# Antibody contacts on the PTS system cellobiose-specific IIB component

The target, the PTS system cellobiose-specific IIB component from Bacillota: MVRIIVCCSQGMSSSALMQKMRSYITNAGVDAEVKAATTSQIMSAEMDFDIVMLGPQIRFEKKKLQAAFPDKVIEVIPMQSYGRLDGEGVVKFGLRLLEEKKG

The starting Fv, with heavy (HC) and light (LC) chains each numbered sequentially: VH: EVQLVESGGGLVQPGGSLRLSCAASGFTIERYYMHWVRQAPGKGLEWVAYIDGYLGRTSYADSVKGRFTISADTSKNTAYLQMNSLRAEDTAVYYCARGLDPSAPEDGFSGLLTMAYWGQGTLVTVSS VL: DIQMTQSPSSLSASVGDRVTITCRASQSVRNYLAWYQQKPGKAPKLLIYSASYLQSGVPSRFSGSRSGTDFTLTISSLQPEDFATYYCQQGLYLPLTFGQGTKVEIK

Predicted complex (target, then binder):
């Protein structure tokens, strides 16, 4: 099971995007789950994860998080995917990055 | 405080090349989306390209894809537009623009690809 | 590509008039919509972002609103300095696209 964390500042768009991601995961039979977390929760290492997807408004956290978790996928959701609530696109992007890492 | 100064415009023949520069001050381009927008004489605005100064992601209008390259040199705090294979229809004033501050309020984050600050423009004329 | 259609193409109005300019997107761009003012010989200036948020330093007589794919820029009381061309721009889909512009002339 692939564990995806969505990390954004608070707002309706992040909740709506996660609902679309979960709908895609369910409908396509993807072996993955999506959880929300703050950067503080991720940095405390309280969570198991394979992928962190950052909201565009906090994209500067990428380098810091990647340095802290060099073996994990840390990536920023493309602005257009976030704004369009493209849950399928975000899941596929994250899974592609994880596959490339296994390479 | 925030300033963008374009340079490198001029008269060039069809098929020629030019490189435009956008020297930025009052902010670091690494934090922002940087855009090029052009305006043909007497016409409206046309977006040309952007670069995400932090991630390095780029995008281009179809009319320039394959001919133009946007880049950034963070050590010089300068964005560039390399224009190759120029055509008469590329004749325009070229503006450099900076996106909104990424720390904008949550309700306003949908404006990150909004062009908040603009330079004065530099004229490119493509003519025989 | 998302087509942004502005209306009217031009208008004349008197100082003090309420002026409205509309912009229609060919499909939903949500609130990813900006308005710009451009005076002759000058660079554009951002007025409104995210459909309805006023940019810092812009007079409060300017406002923006959204109804579905229709967006409106309103100038509540037109001033002599508001003679300009106004453009909308969507920021949700690539390529980024502008409306064709609306020229406001003051009588």
């Amino acid at each position: 099971m692939v564990r995806i964390i969505v990390c954004c500042s608070q707002g309706m768009s992040s909740s709506a995007l996660m609902q679309k991601m979960r709908s895609y995961i369910t409908n396509a039979g993807v072996d993955a789950e999506v959880k929300a977390a703050t950067t503080s929760q991720i940095m405390s290492a309280e969570m198991d994860f394979d992928i962190v997807m950052l909201g565009p408004q906090i994209r500067f956290e990428k380098k810091k998080l990647q340095a802290a978790f060099p073996d994990k996928v840390i990536e920023v959701i493309p602005m257009q995917s976030y704004g369009r609530l493209d849950g399928e696109g975000v899941v596929k992007f994250g899974l592609r990055l994880l596959e490339e890492k296994k390479g | 405080e925030v300033q963008l100064v374009e340079s490198g415009g001029g008269l060039v023949q069809p098929g020629g090349s030019l490189r435009l520069s956008c020297a930025a001050s009052g902010f670091t381009i690494e934090r922002y989306y940087m855009h090029w927008v052009r305006q043909a004489p007497g016409k409206g605005l046309e977006w040309v390209a952007y670069i995400d100064g932090y991630l390095g992601r780029t995008s281009y209008a179809d009319s320039v894809k394959g001919r133009f390259t946007i880049s950034a040199d963070t050590s010089k705090n300068t964005a560039y537009l390399q224009m190759n294979s120029l055509r008469a229809e590329d004749t325009a004033v070229y503006y450099c623009a900076r996106g909104l501050d990424p720390s904008a309020p949550e309700d306003g984050f949908s404006g990150l690809l909004t062009m908040a600050y603009w330079g004065q423009g530099t004229l490119v004329t493509v003519s025989s | 590509d998302i087509q942004m259609t502005q209306s009217p193409s031009s208008l004349s109005a008197s100082v003090g008039d309420r002026v409205t300019i509309t912009c229609r997107a060919s499909q939903s761009v949500r609130n990813y919509l900006a308005w710009y003012q451009q005076k002759p010989g000058k660079a554009p200036k951002l007025l409104i972002y995210s459909a309805s948020y006023l940019q810092s330093g812009v007079p409060s007589r300017f406002s923006g609103s959204r109804s579905g794919t229709d967006f409106t820029l309103t100038i509540s009381s037109l001033q002599p300095e508001d003679f300009a061309t106004y453009y909308c721009q969507q920021g949700l889909y690539l390529p980024l696209t502008f409306g064709q512009g609306t020229k406001v002339e003051i009588k």

All structures and binding effects here are predicted from modelled interfaces, not measured.

## The heavy-chain loops and CDR-L3

Step 1 pairs HC P102->N with HC L113->T in CDR-H3, and predicted affinity is about unchanged. Asparagine gives up the proline's packing on target F60, while threonine still meets target M79, around which other contacts rearrange. The starting sequence remains the working design.

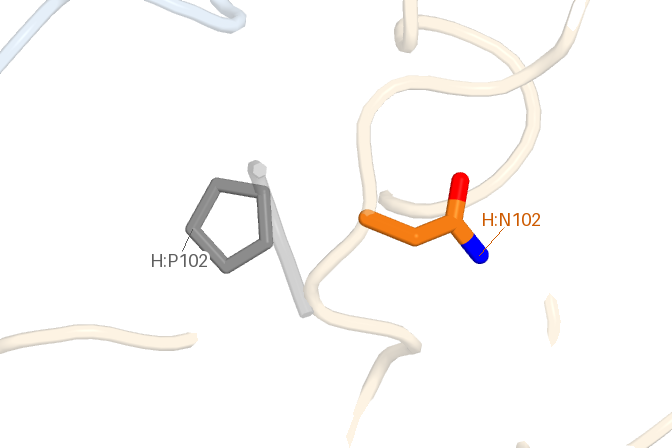
HC P102->N, with the old binder laid onto the new pose and no target residue near enough to draw; close-ups show old side chains in gray, new ones in orange and target residues in blue. Only one of the repeated predictions is pictured each time, with dashes for its possible hydrogen bonds; some don't hold up in repeat predictions, and the text doesn't count them.

In step 2, HC Y32->W in CDR-H1 presumably leaves the binder on par with the working design. Either ring only grazes target R59, so the extra bulk seems to add little. The tyrosine stays.

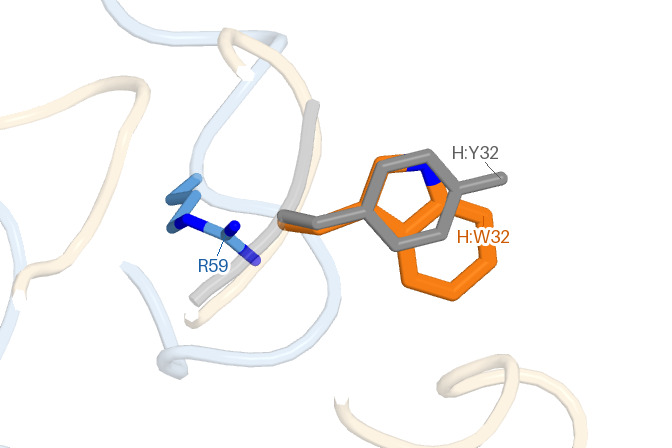
HC Y32->W beside target R59.

Bearing LC L94->N in CDR-L3, the step 3 binder is predicted to bind more strongly. Leucine rests against target Q80, whereas asparagine hydrogen-bonds to it, probably a better match for the glutamine's amide. Target Q80 also gains a hydrogen bond from the LC G91 backbone and packing from HC L113. This becomes the working design.

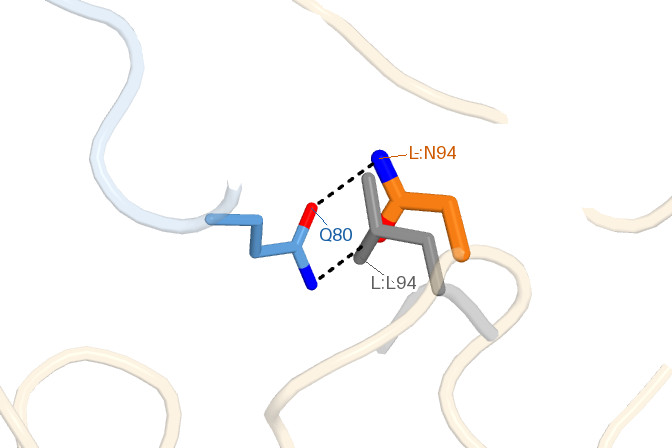
LC L94->N beside target Q80.

Step 4 combines HC L55->S, LC Y32->F and LC Y93->R, and points to a large affinity loss. The original residues lie against target R59 and V76, M79 and G83, and R84, respectively. Serine offers less nonpolar surface, and arginine might repel target R84, but the variant has no reliable pose to test either idea. It is set aside.

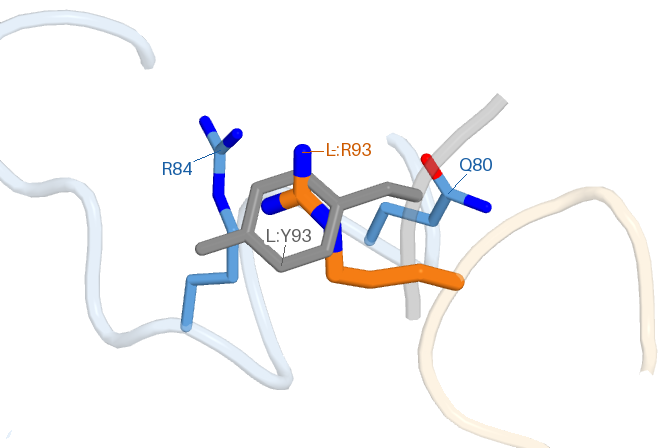
LC Y93->R with target Q80 and R84.

Step 5, HC E30->D in CDR-H1, presumably binds as well as the working design. The shorter acid loses the salt bridge to target K63, which therefore seems to contribute little. Glutamate is retained.

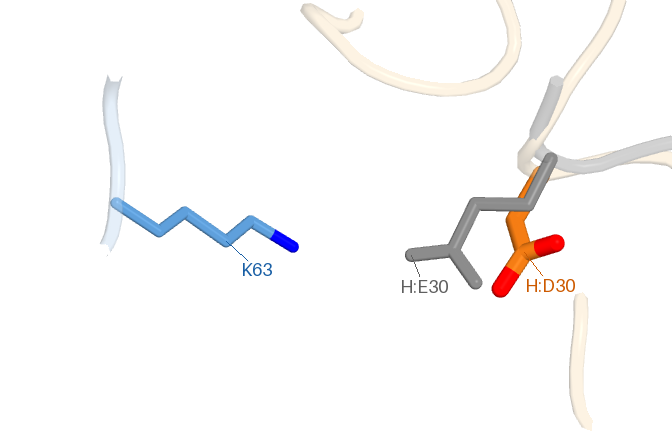
HC E30->D beside target K63.

With HC E106->P and HC F109->I in CDR-H3, the step 6 binder is expected to bind more strongly. Isoleucine keeps the phenylalanine's contacts with target Q57, M79 and Y82 and adds P56, suggesting that a branched side chain fits here. Position 106 makes no lasting contact before or after, though proline may stiffen the loop. Their contributions cannot be separated, and both enter the working design.

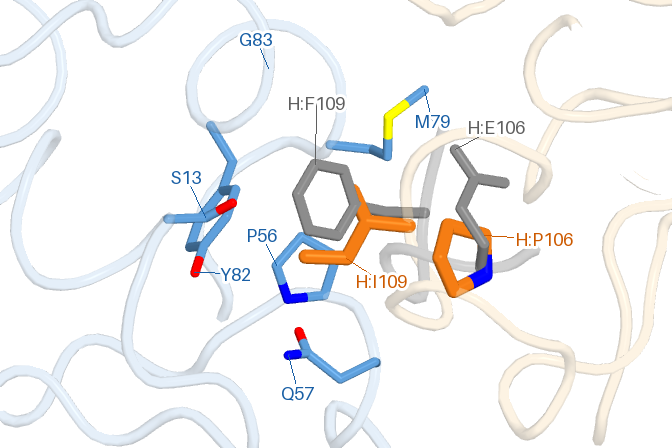
HC F109->I and HC E106->P, with target residues including P56, Q57, M79 and Y82.

## The target helix from M79 to R84

Step 7 introduces HC Y50->I in CDR-H2 and LC N94->I, with a predicted affinity loss. HC position 50 loses only a glancing contact with target Q80. LC I94 packs against that glutamine but cannot hydrogen-bond to it, and the supporting contacts from LC G91 and HC L113 disappear. This plausibly undoes step 3, and neither mutation is kept.

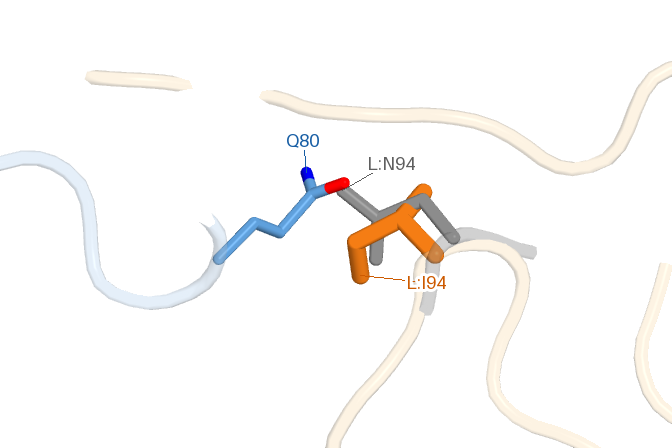
LC N94->I beside target Q80.

In step 8, HC D52->N and HC L112->Y presumably make the binder far inferior to the working design, and no dependable pose emerges. The first removes the charge that pairs CDR-H2 with target R59; the second puts a bulky ring where leucine meets target M79. Either could be responsible, and both are dropped.

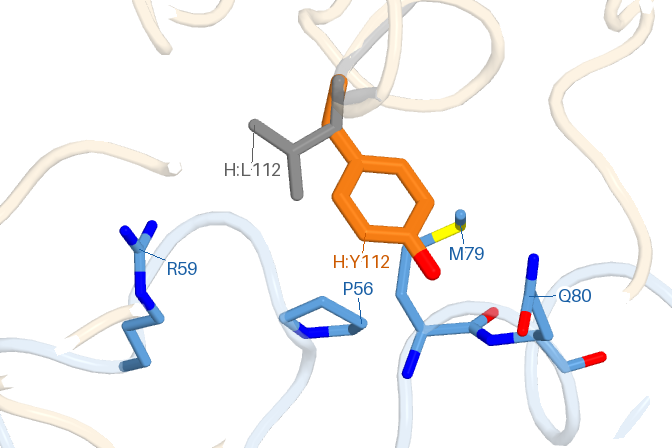
HC L112->Y, with the variant laid onto the earlier design's pose, near target P56, R59, M79 and Q80.

Carrying HC Y50->F, LC Y32->F and LC G91->L, the step 9 binder is predicted to bind more strongly. HC F50 still only brushes target Q80, LC F32 in CDR-L1 still covers target M79 and G83, and LC L91 preserves the backbone hydrogen bond to target Q80. Elsewhere, HC P102 reaches target Q57 and LC R30 reaches target L85. The largely unchanged local contacts do not explain the gain. All three mutations join the working design.

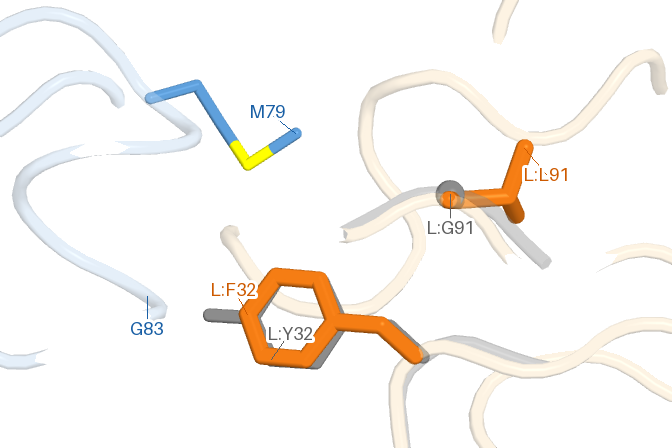
LC Y32->F and LC G91->L near target M79 and G83.

Step 10, LC L92->Q, points to a large affinity loss. Glutamine still lies against target G83 and R84, but the backbone hydrogen bond to R84 is gone, as is the packing of HC I109 on target P56. Leucine may seat CDR-L3 so that this bond can form, and it stays.

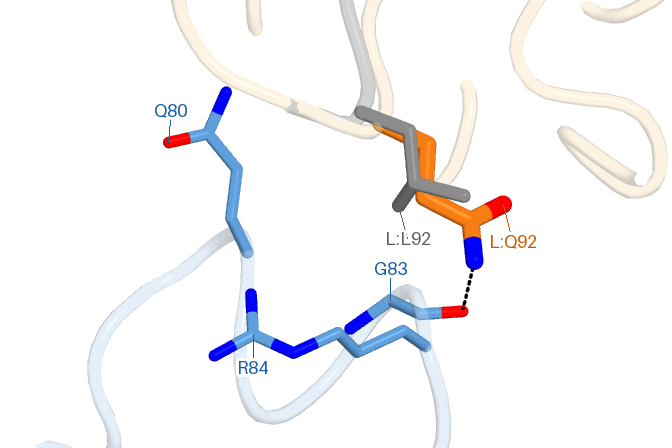
LC L92->Q with target Q80, G83 and R84.

## The target's P56–Q57 loop and the CDR-L3 contacts

In step 11, HC I109->N presumably leaves the binder inferior to the working design. Asparagine hydrogen-bonds to the side chain and backbone of target Q57, but no longer packs on Q57 or M79. The new bonds apparently fail to repay the lost nonpolar contact and the cost of stripping water from an amide. Isoleucine remains.

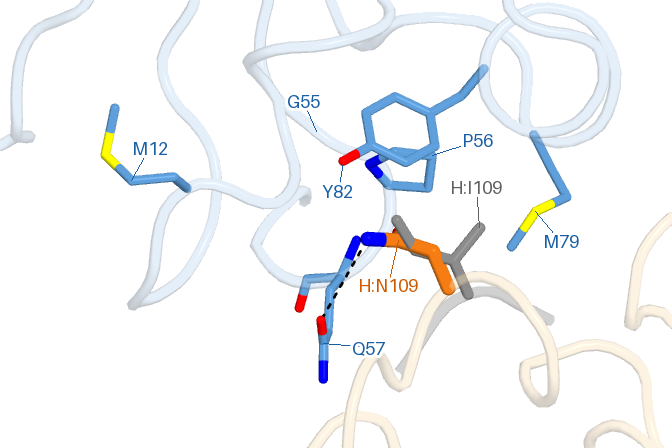
HC I109->N with target residues including P56, Q57, M79 and Y82.

Bearing HC L55->M and LC L92->F, the step 12 binder is expected to bind far less strongly. Methionine keeps target V76 but loses R59. Phenylalanine, like glutamine before it, contacts target G83 and R84 without the backbone hydrogen bond. Hydrophobicity alone may not suffice at LC 92, although the HC mutation could share the cost. Neither is adopted.

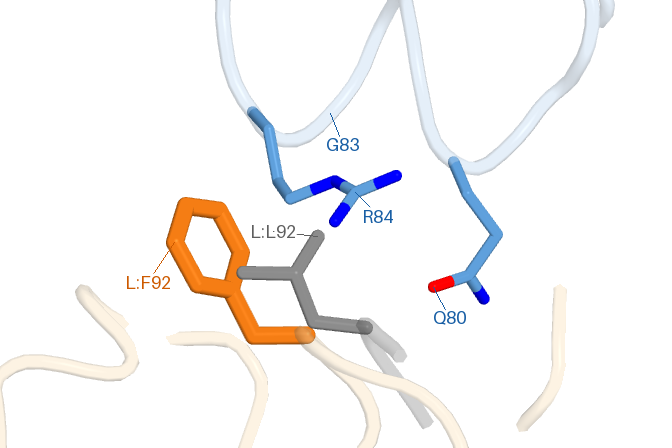
LC L92->F with target Q80, G83 and R84.

Step 13 joins HC R31->L to LC L92->E, with a large predicted affinity loss. HC R31, in CDR-H1, lies against target F60 and hydrogen-bonds to target R59 through its backbone. Glutamate at LC 92 might seem suited to target R84, yet the variant yields no credible pose. Replacing that leucine again is a plausible cause, though not isolated here, and the pair is discarded.

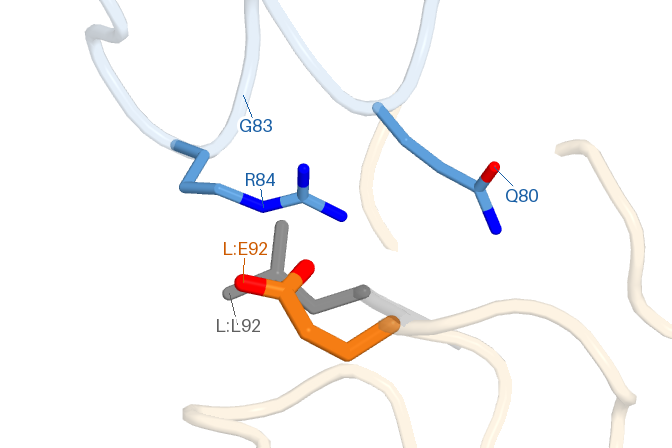
LC L92->E with target Q80, G83 and R84.

## The target's R59 helix and E75–V76 strand

In step 14, HC L55->V, LC R30->D and LC Y93->W presumably put the binder below the working design. Valine holds target V76 but not R59. Aspartate in CDR-L1 loses the arginine's hydrogen bond to the target G83 backbone and its packing on target L85, while tryptophan preserves contact with target R84. The shortened side chains are the likelier causes, and none of the mutations is kept.

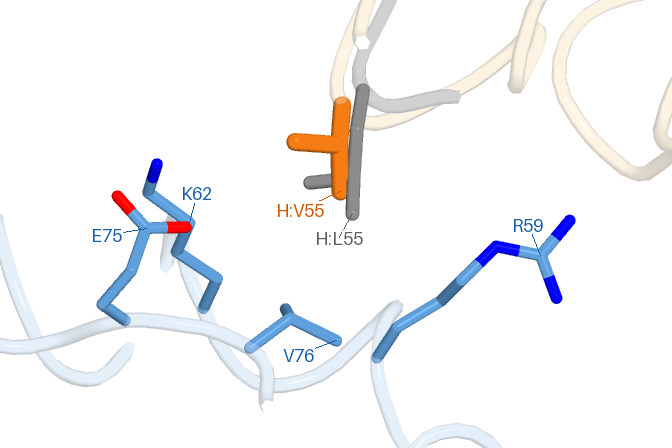
HC L55->V with target R59, K62, E75 and V76.

With HC Y33->W, HC R57->N and HC I109->F, the step 15 binder is predicted to bind far less strongly. Tryptophan in CDR-H1 makes fuller contact with target R59 and M79. However, asparagine forfeits the salt bridge to target E75 and the hydrogen bond to the V76 backbone, and phenylalanine keeps target Y82 but trades P56, Q57 and M79 for S13. These losses probably dominate, and the working design stands.

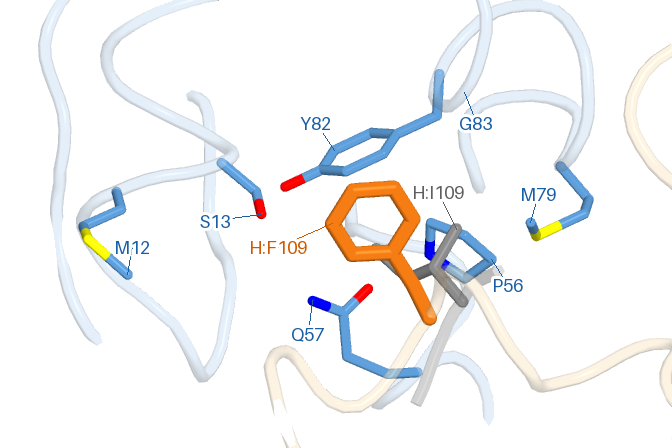
HC I109->F with target residues including S13, P56, Q57, M79 and Y82.

Step 16 isolates HC Y33->F and points to little change in affinity. Tyrosine only skims target R59 and M79, whereas phenylalanine settles against R59. The hydroxyl seems dispensable, but its removal brings no predicted advantage and is not carried forward.

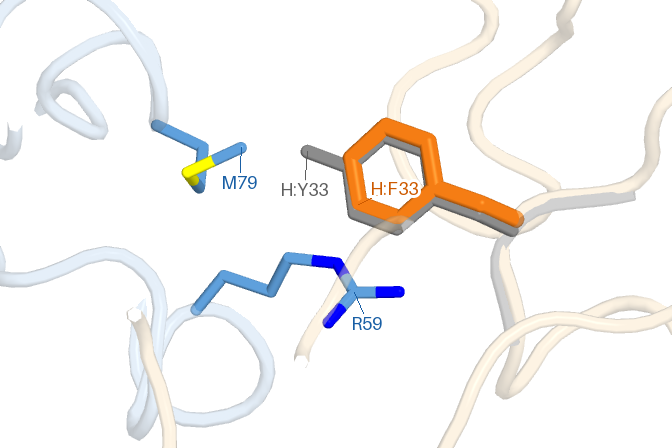
HC Y33->F near target R59 and M79.

In step 17, HC Y54->T and HC R57->I in CDR-H2 presumably make the binder inferior to the working design. Threonine still meets target R59 and F60, but loses K63 and the hydrogen bond to the F60 backbone. Isoleucine cannot replace the arginine's polar bonds to target E75 and V76. Both changes plausibly loosen the loop's hold, and both are rejected.

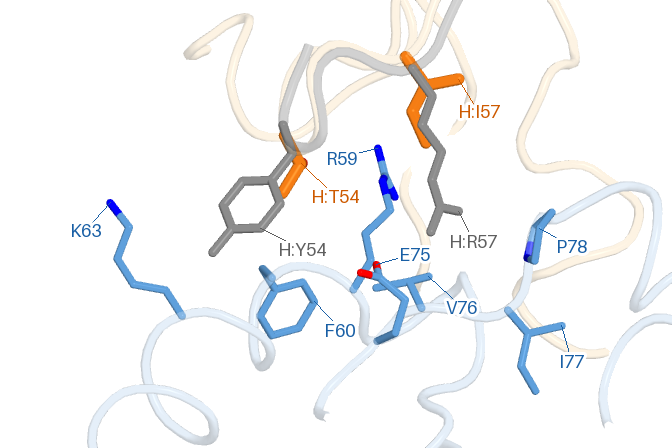
HC Y54->T and HC R57->I with target residues including R59, F60, K63, E75 and V76.

## What the target favors

The best design comes from step 9 and carries HC Y50->F, E106->P and F109->I with LC Y32->F, G91->L and L94->N. Its interface is modelled confidently, and its predicted binding is far better than that of the start.

Its sequence is: VH: EVQLVESGGGLVQPGGSLRLSCAASGFTIERYYMHWVRQAPGKGLEWVAFIDGYLGRTSYADSVKGRFTISADTSKNTAYLQMNSLRAEDTAVYYCARGLDPSAPPDGISGLLTMAYWGQGTLVTVSS VL: DIQMTQSPSSLSASVGDRVTITCRASQSVRNFLAWYQQKPGKAPKLLIYSASYLQSGVPSRFSGSRSGTDFTLTISSLQPEDFATYYCQQLLYNPLTFGQGTKVEIK

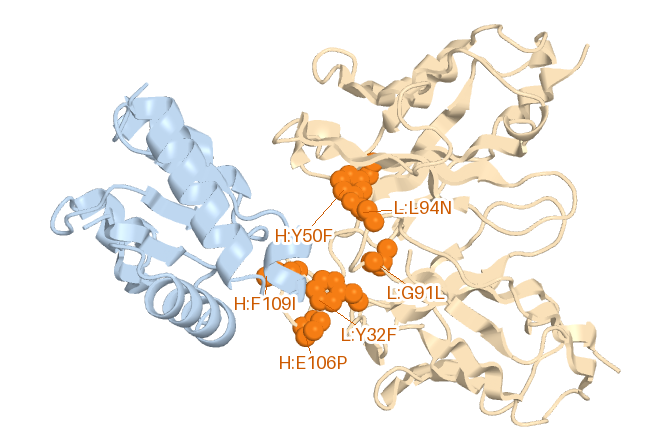
The whole final complex, with the target in pale blue, the binder in pale orange and side chains that differ from the start as orange spheres.

The predictions favor a small hydrogen-bonding amide at LC 94 facing target Q80, leucine at LC 92 against target G83 and R84, and a branched nonpolar residue at HC 109 among target P56, Q57, M79 and Y82. Each preference is supported by a single-mutation comparison.

Less directly, combined mutations favor preserving CDR-H2: an acid at HC 52 for target R59, tyrosine at HC 54 along target R59, F60 and K63, leucine at HC 55 spanning target R59 and V76, and arginine at HC 57 for target E75. They likewise suggest keeping LC R30 near target G83 and L85, and HC L112 on target M79. HC 30, 32 and 33 tolerate conservative changes made singly.

The changes to avoid, on these predictions, are replacing LC L92, exchanging packing for polar bonds at HC 109, making LC 94 nonpolar, and removing the charged partners of target R59 and E75.